# Side-chain edits in a minibinder against sugar fermentation stimulation protein B

A lone tryptophan sits in a loop of the binding site on sugar fermentation stimulation protein B, the target of this 88-residue minibinder. All structures and outcomes described here are computed, not measured.

Target sequence: MEKFIDWHPADIIAGLRKKGTSLAAESRRNGLSSSTLANALTRPWPKGELIIAHALDTKPWIIWPSRYHDPVTHQFIDRTQMIRQKKESQ

Starting binder: QQQQQLKKKLKKLKKMKKNLKKMSYKEKDEFMELIEEFILKVYYGQGPGSEMLQEAIQIMVEDDEEEEEEEEEEELKKKKKKKKKKNQ

Computed backbone of the complex, before any changes:
Amino acid sequence: MEKFIDWHPADIIAGLRKKGTSLAAESRRNGLSSSTLANALTRPWPKGELIIAHALDTKPWIIWPSRYHDPVTHQFIDRTQMIRQKKESQ
Amino acid sequence: QQQQQLKKKLKKLKKMKKNLKKMSYKEKDEFMELIEEFILKVYYGQGPGSEMLQEAIQIMVEDDEEEEEEEEEEELKKKKKKKKKKNQ
């Protein structure tokens, strides 16, 4: 089922490199330690996933479909709606 | 022999990871550059099913269990200090 085949972590790293950036660079650009964004490669973390997807000019559910669909019902779940941000009072 | 050289480099990267908390900002960047490059080399040389690739990814993304252990150790030290004062 291609719909639920997540990108391999190395393909994500290669994609970022083709865009002239890296996991470390994107971490720094977003105020994170250089090693932090890599955690999104192995476990669900919508904020980190958005950062990576934005750098790749795509959507998080394209990179990690298994994280954005219910494993039983296959219903789409937009987990990016769960991100807490500093501009909630705007 | 190429695989032996890659295993040596992997062991070096693993040692660097263990010292990561002591590293400066610049050294952490250098570690990430090295591990990301290593992962690409192994991926394109050995493929996605390589055990070395899986180990390299794990080294890069090791979770924050070490940070939790430090918090638990500090709490235990505080409890031991309180017990020591109370018994004196």

Edited residues always belong to the binder, and each variant is made from the best design so far.

## The second helix and the tail

The first variant is L40→F + Y44→F + I57→R. L40 lies against target I13, A14 and R17, Y44 against A14, and I57 against P9. The predicted interaction loses much of its strength relative to the starting design. No reliable pose emerges, so the cause cannot be traced to any one edit.

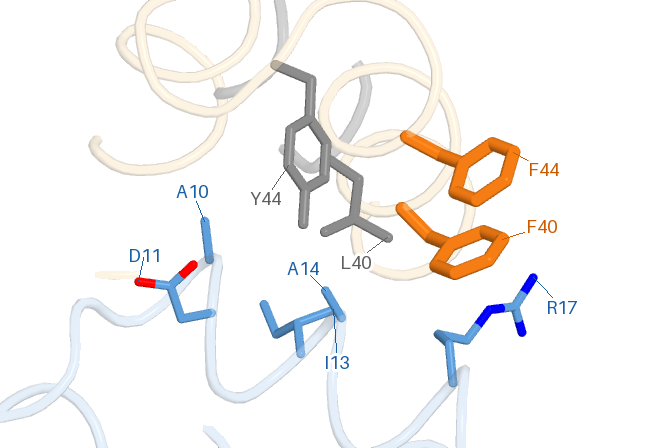
L40→F and Y44→F beside target I13, A14 and R17, with old side chains gray, new ones orange and target residues blue. These views use one predicted model apiece and draw its polar contacts as dashes; the text goes by what most predictions agree on, which may be fewer bonds.

E36→L replaces a glutamate that touches target I13 and L23 and hydrogen-bonds to the backbone of L23 and A24. Carrying it, the binder forms a predicted interaction that about matches the starting design's. Leucine keeps the nonpolar contacts without the hydrogen bonds, so a side chain that is cheaper to bury may offset their loss.

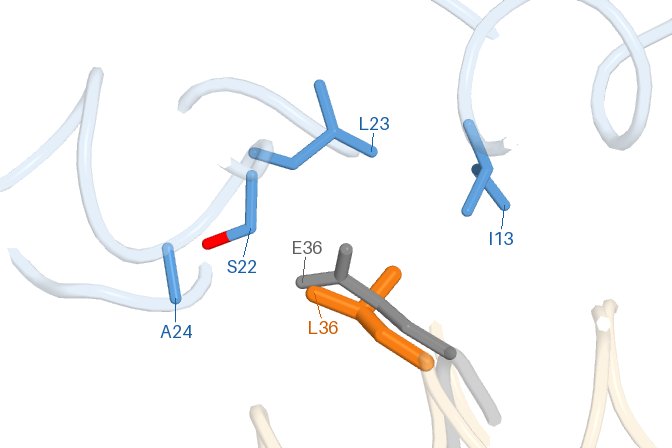
E36→L with target I13, L23 and A24.

K86→N alters a fourth-helix residue with no steady target contact. It confers essentially no change in predicted binding. Asparagine also stays clear of the target.

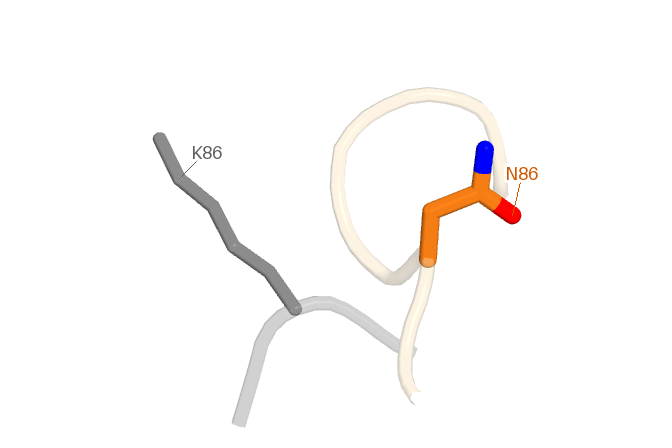
K86→N, with no target residue close enough to draw.

## The loop after the third helix and its surroundings

In L20→Y + K28→Y + D64→N, first-helix L20 has no steady contact, second-helix K28 grazes target S33 and S34, and loop residue D64 grazes R43. Predicted affinity stands above that of the starting design, and all three edits are carried forward as the best design so far. Y28 and N64 both touch and hydrogen-bond to target S35, N64 through the serine's backbone, and N64 also bonds to N39. Y20 stays off the target. The new bonds plausibly help, though no edit is isolated.

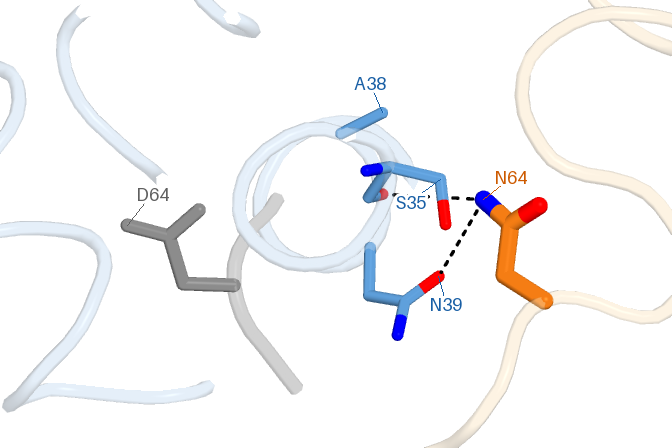
D64→N with target S35, A38 and N39.

Q54→N shortens a third-helix residue that has no steady contact. Set against the best design so far, the variant is inferior in predicted binding. N54 makes no steady contact either, but binder N64 loses its hold on target S35. The effect may be indirect, by a route the contacts do not reveal.

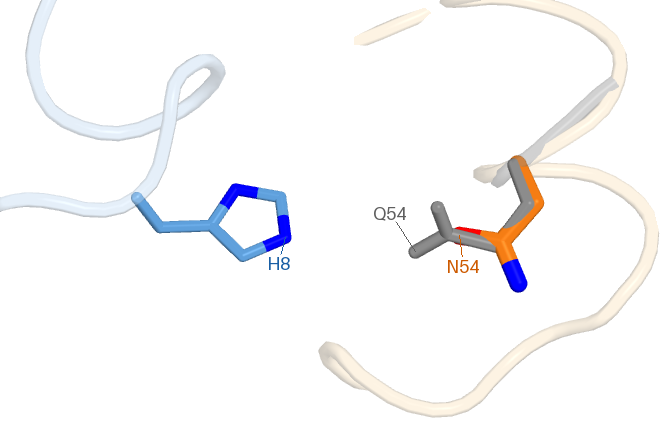
Q54→N near target H8.

## The helical face and its polar edges

E33→D + E36→D + L53→V shortens three side chains. E33 bonds to target S22 and touches A24, E36 holds I13, L23 and the nearby backbone, and L53 rests on H8. The predicted interaction loses strength against the best design so far. The pose shifts: D33 only grazes target R17, D36 keeps just I13, and V53 hardly reaches H8. Keeping the charge apparently does not make up for lost reach.

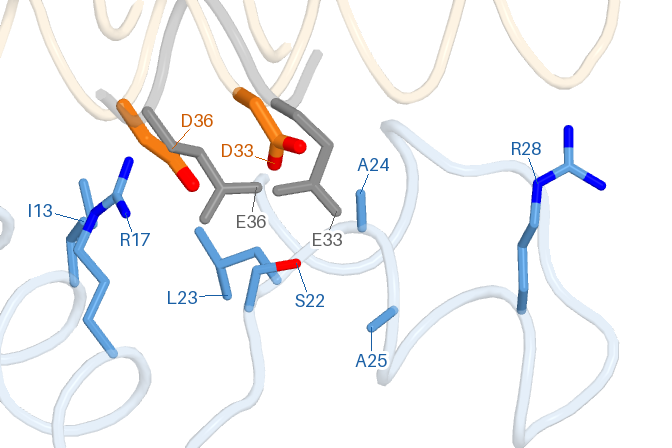
E33→D and E36→D with target I13, S22, L23 and A24.

In D29→Q + N64→S + E65→Y, second-helix D29 starts with a salt bridge to target R28 and a hydrogen bond to S34. N64 bonds to target S35 and N39, and E65 brushes S35, T36 and N39. With these edits, the modelled interaction is weaker than that of the best design so far. Neutral Q29 still hydrogen-bonds to target R28 but cannot form the salt bridge, and S64 and Y65 make no steady contact. Either loss could contribute.

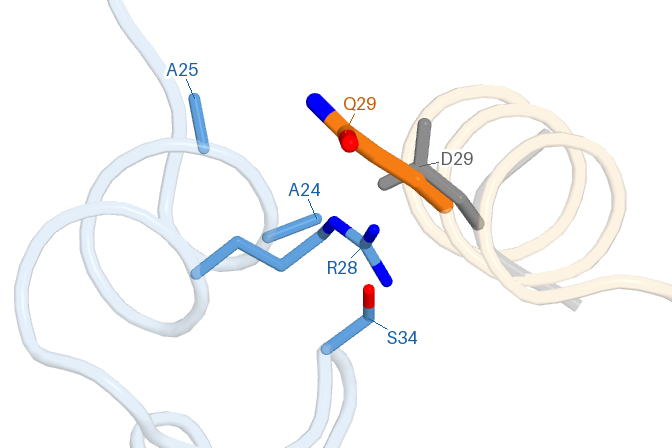
D29→Q with target R28 and S34.

D29→N + M32→L + Y43→K changes the partner of target R28, a methionine lying on S34 and S35, and a tyrosine that covers H8, A10 and D11 and bonds to D11. The edits confer greatly diminished predicted binding, and the pose shifts. N29 bonds to target R28 and S34 without a salt bridge, L32 adds A24, and K43 loses D11 despite their opposite charges. The missing charge pair and aromatic ring are both plausible causes.

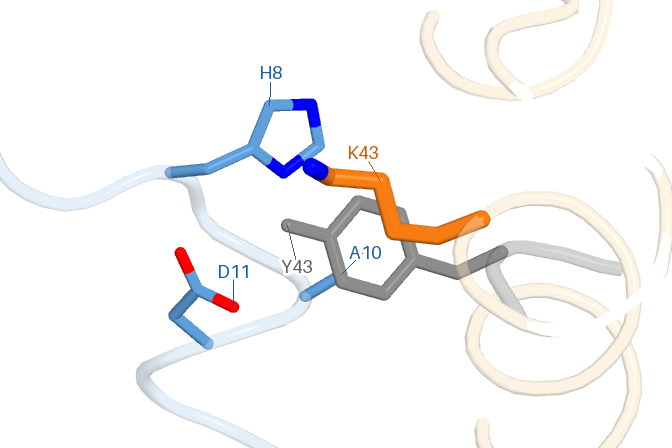
Y43→K with target H8, A10 and D11.

L40→F + Y43→H + L53→A edits the residues covering target H8, A10, D11, I13 and A14. Computed affinity stands below that of the best design so far. F40 touches only target A14, H43 loses D11, and A53 leaves H8. The new shapes seem to cover this patch less well.

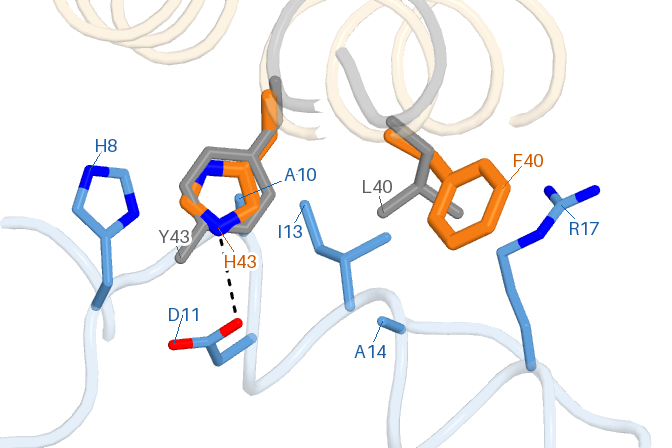
L40→F and Y43→H with target H8, A10, D11, I13 and A14.

In Y28→H + M32→Q + E67→Y, Y28 bonds to target S35, M32 lies on S34 and S35, and loop residue E67 touches L32 and the site's tryptophan, W45. In predicted binding, the variant is indistinguishable from the best design so far and is not retained. H28 gives up target S35, Q32 keeps both serines and adds A24, and Y67 retains W45. The bond from Y28 therefore looks dispensable, unless the other edits compensate.

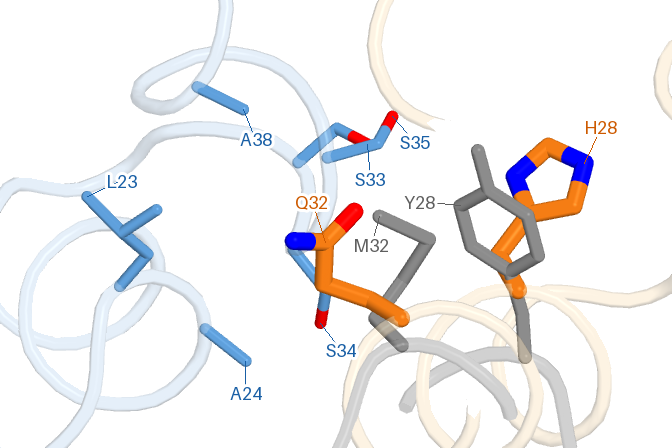
Y28→H and M32→Q with target A24, S33, S34 and S35.

## The third helix, its loop and their neighbours

E37→D + V61→Q + E67→S alters residues that respectively graze target R17, rest on A38 and T42, and touch L32 and W45. The modelled interaction loses strength against the best design so far. D37 gains a salt bridge to target R17 and Q61 a hydrogen bond to T42, but S67 disengages and binder N64 lets go of target S35. The new polar bonds apparently fail to repay these losses.

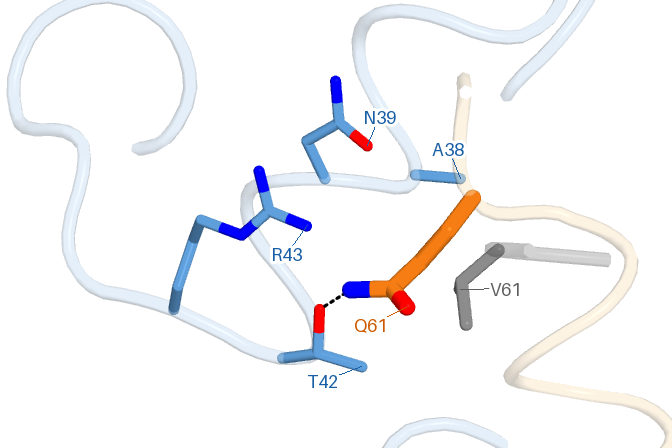
V61→Q with target A38 and T42.

Y44→Q + L53→Q + E67→D replaces the residues on target A14, on H8, and on L32 and W45. Carrying these edits, the binder has a weaker predicted interaction than the best design so far. Q44 and D67 make no steady contact, and Q53 only skims target H8 and A10. Lost packing at several points is the likely reason.

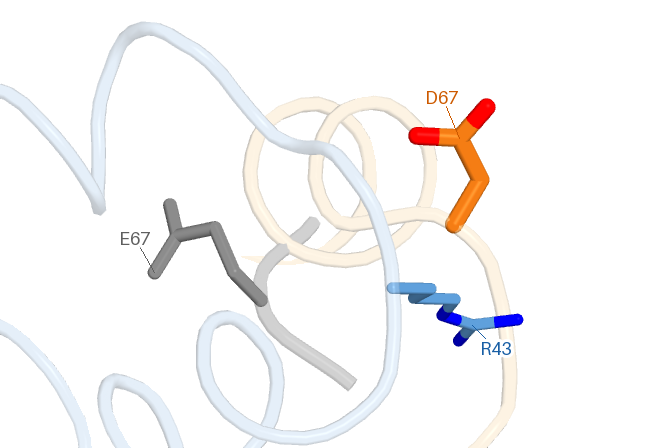
E67→D near target R43.

In I39→L + L53→R + E65→K, I39 sits on target A10 and I13, L53 sits on H8, and E65 brushes S35, T36 and N39. The combination confers sharply diminished predicted binding. The pose shifts, L39 keeps only target I13, and neither R53 nor K65 makes steady contact. Added positive charge may suit this site poorly, given its arginines and lysine.

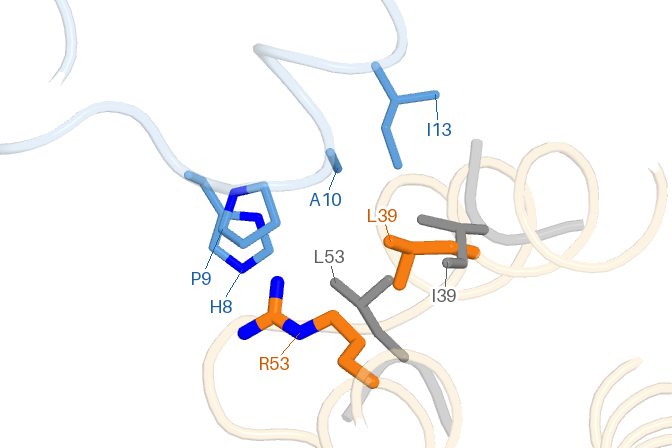
I39→L and L53→R with target H8, A10 and I13.

D29→M + N64→K + E65→K changes the partners of target R28 and S34 and of S35 and N39, along with the lightly engaged E65. Expected affinity stands below that of the best design so far. M29 turns to target A24 and A25, K64 lies against R43, and K65 has no steady partner. Losing the salt bridge and hydrogen bonds probably contributes, as may the added positive charge.

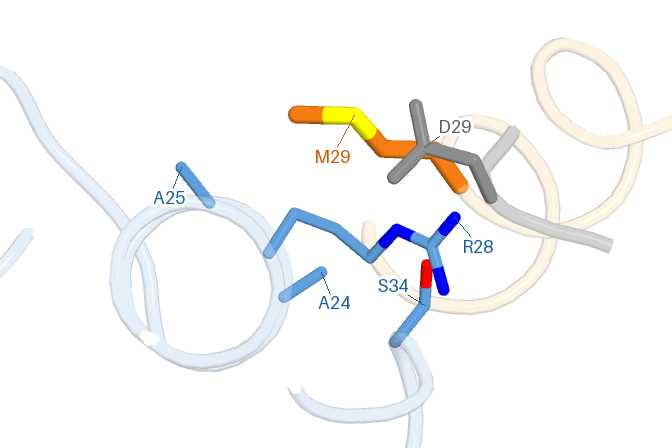
D29→M with target A24, A25, R28 and S34.

I39→A + E67→D + E74→D shortens the residue on target A10 and I13, the one on L32 and W45, and a fourth-helix residue without steady contact. Predicted binding is inferior to that of the best design so far. A39 scarcely reaches target I13, and neither aspartate engages. Positions 39 and 67 probably need more bulk.

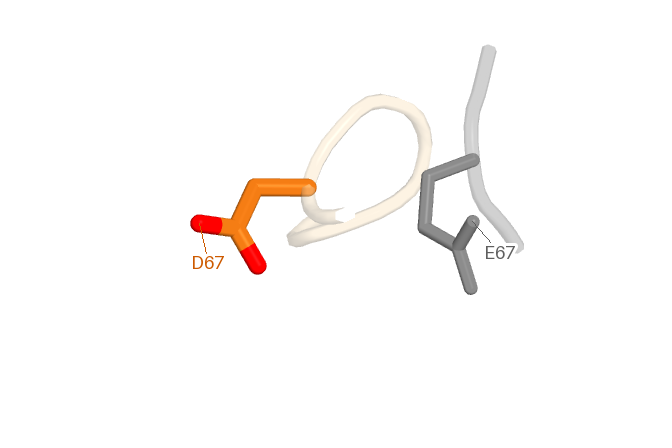
E67→D, with no target residue close enough to draw.

M60→Q replaces a third-helix methionine that touches target I13, L23 and A38. The predicted interaction loses strength against the best design so far. Q60 keeps only target A38, and binder Y44 leaves target A14. A polar amide probably fits poorly among these nonpolar residues.

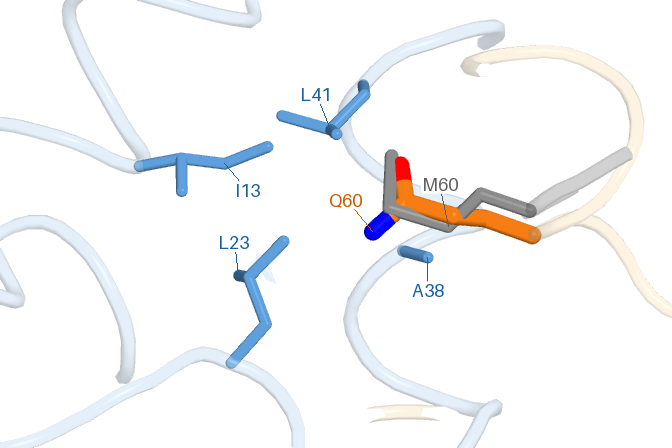
M60→Q with target I13, L23, A38 and L41.

M60→L replaces the same methionine on target I13, L23 and A38. Carrying it, the binder forms a stronger predicted interaction than the best design so far, and the edit is kept. L60 also touches only target A38, but binder L40 regains target R17 and binder V61 moves from target A38 to L41. Since glutamine loses the same direct contacts, the difference likely reflects leucine's nonpolar character and the repacking around it.

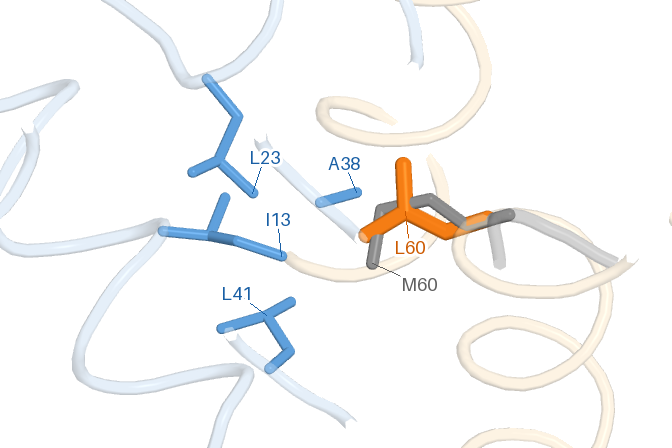
M60→L with target I13, L23, A38 and L41.

## The whole interface

The best design overall carries L20→Y + K28→Y + D64→N + M60→L and is predicted to bind far better than the starting design, with a confidently modelled interface.

Final binder: QQQQQLKKKLKKLKKMKKNYKKMSYKEYDEFMELIEEFILKVYYGQGPGSEMLQEAIQILVEDNEEEEEEEEEEELKKKKKKKKKKNQ

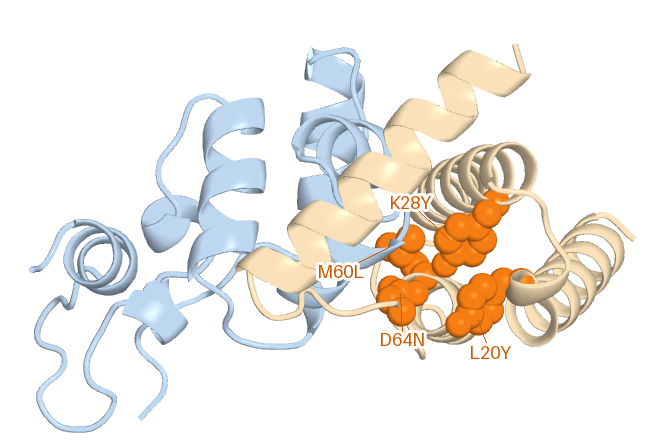
The final complex, with the target pale blue, the binder pale orange and side chains that differ from the start as orange spheres.

The predictions favor nonpolar cover for the target's first helix, with binder I39 and L40 around target A10, I13 and A14, binder L53 on target H8, and binder I57 on target P9. Binder Y43 adds a ring and a hydrogen bond to target D11. Binder position 60, beside target A38, does best with leucine, while neighbouring V61 rests on target L41 and T42.

Around this patch, they favor binder D29 against target R28, binder E33 reaching target S22, and binder N64 on the backbone of target S35. Binder position 36 accepts glutamate or leucine, position 67 seems to need enough length to reach target W45, and positions 28, 32 and 86 appear more tolerant.

The predictions disfavor glutamine at binder position 60 and asparagine at 54. They also disfavor shortening the contact residues, neutralizing D29, placing phenylalanine at 40 and adding positive charge at the interface, although these lessons rest on combined edits and are less certain.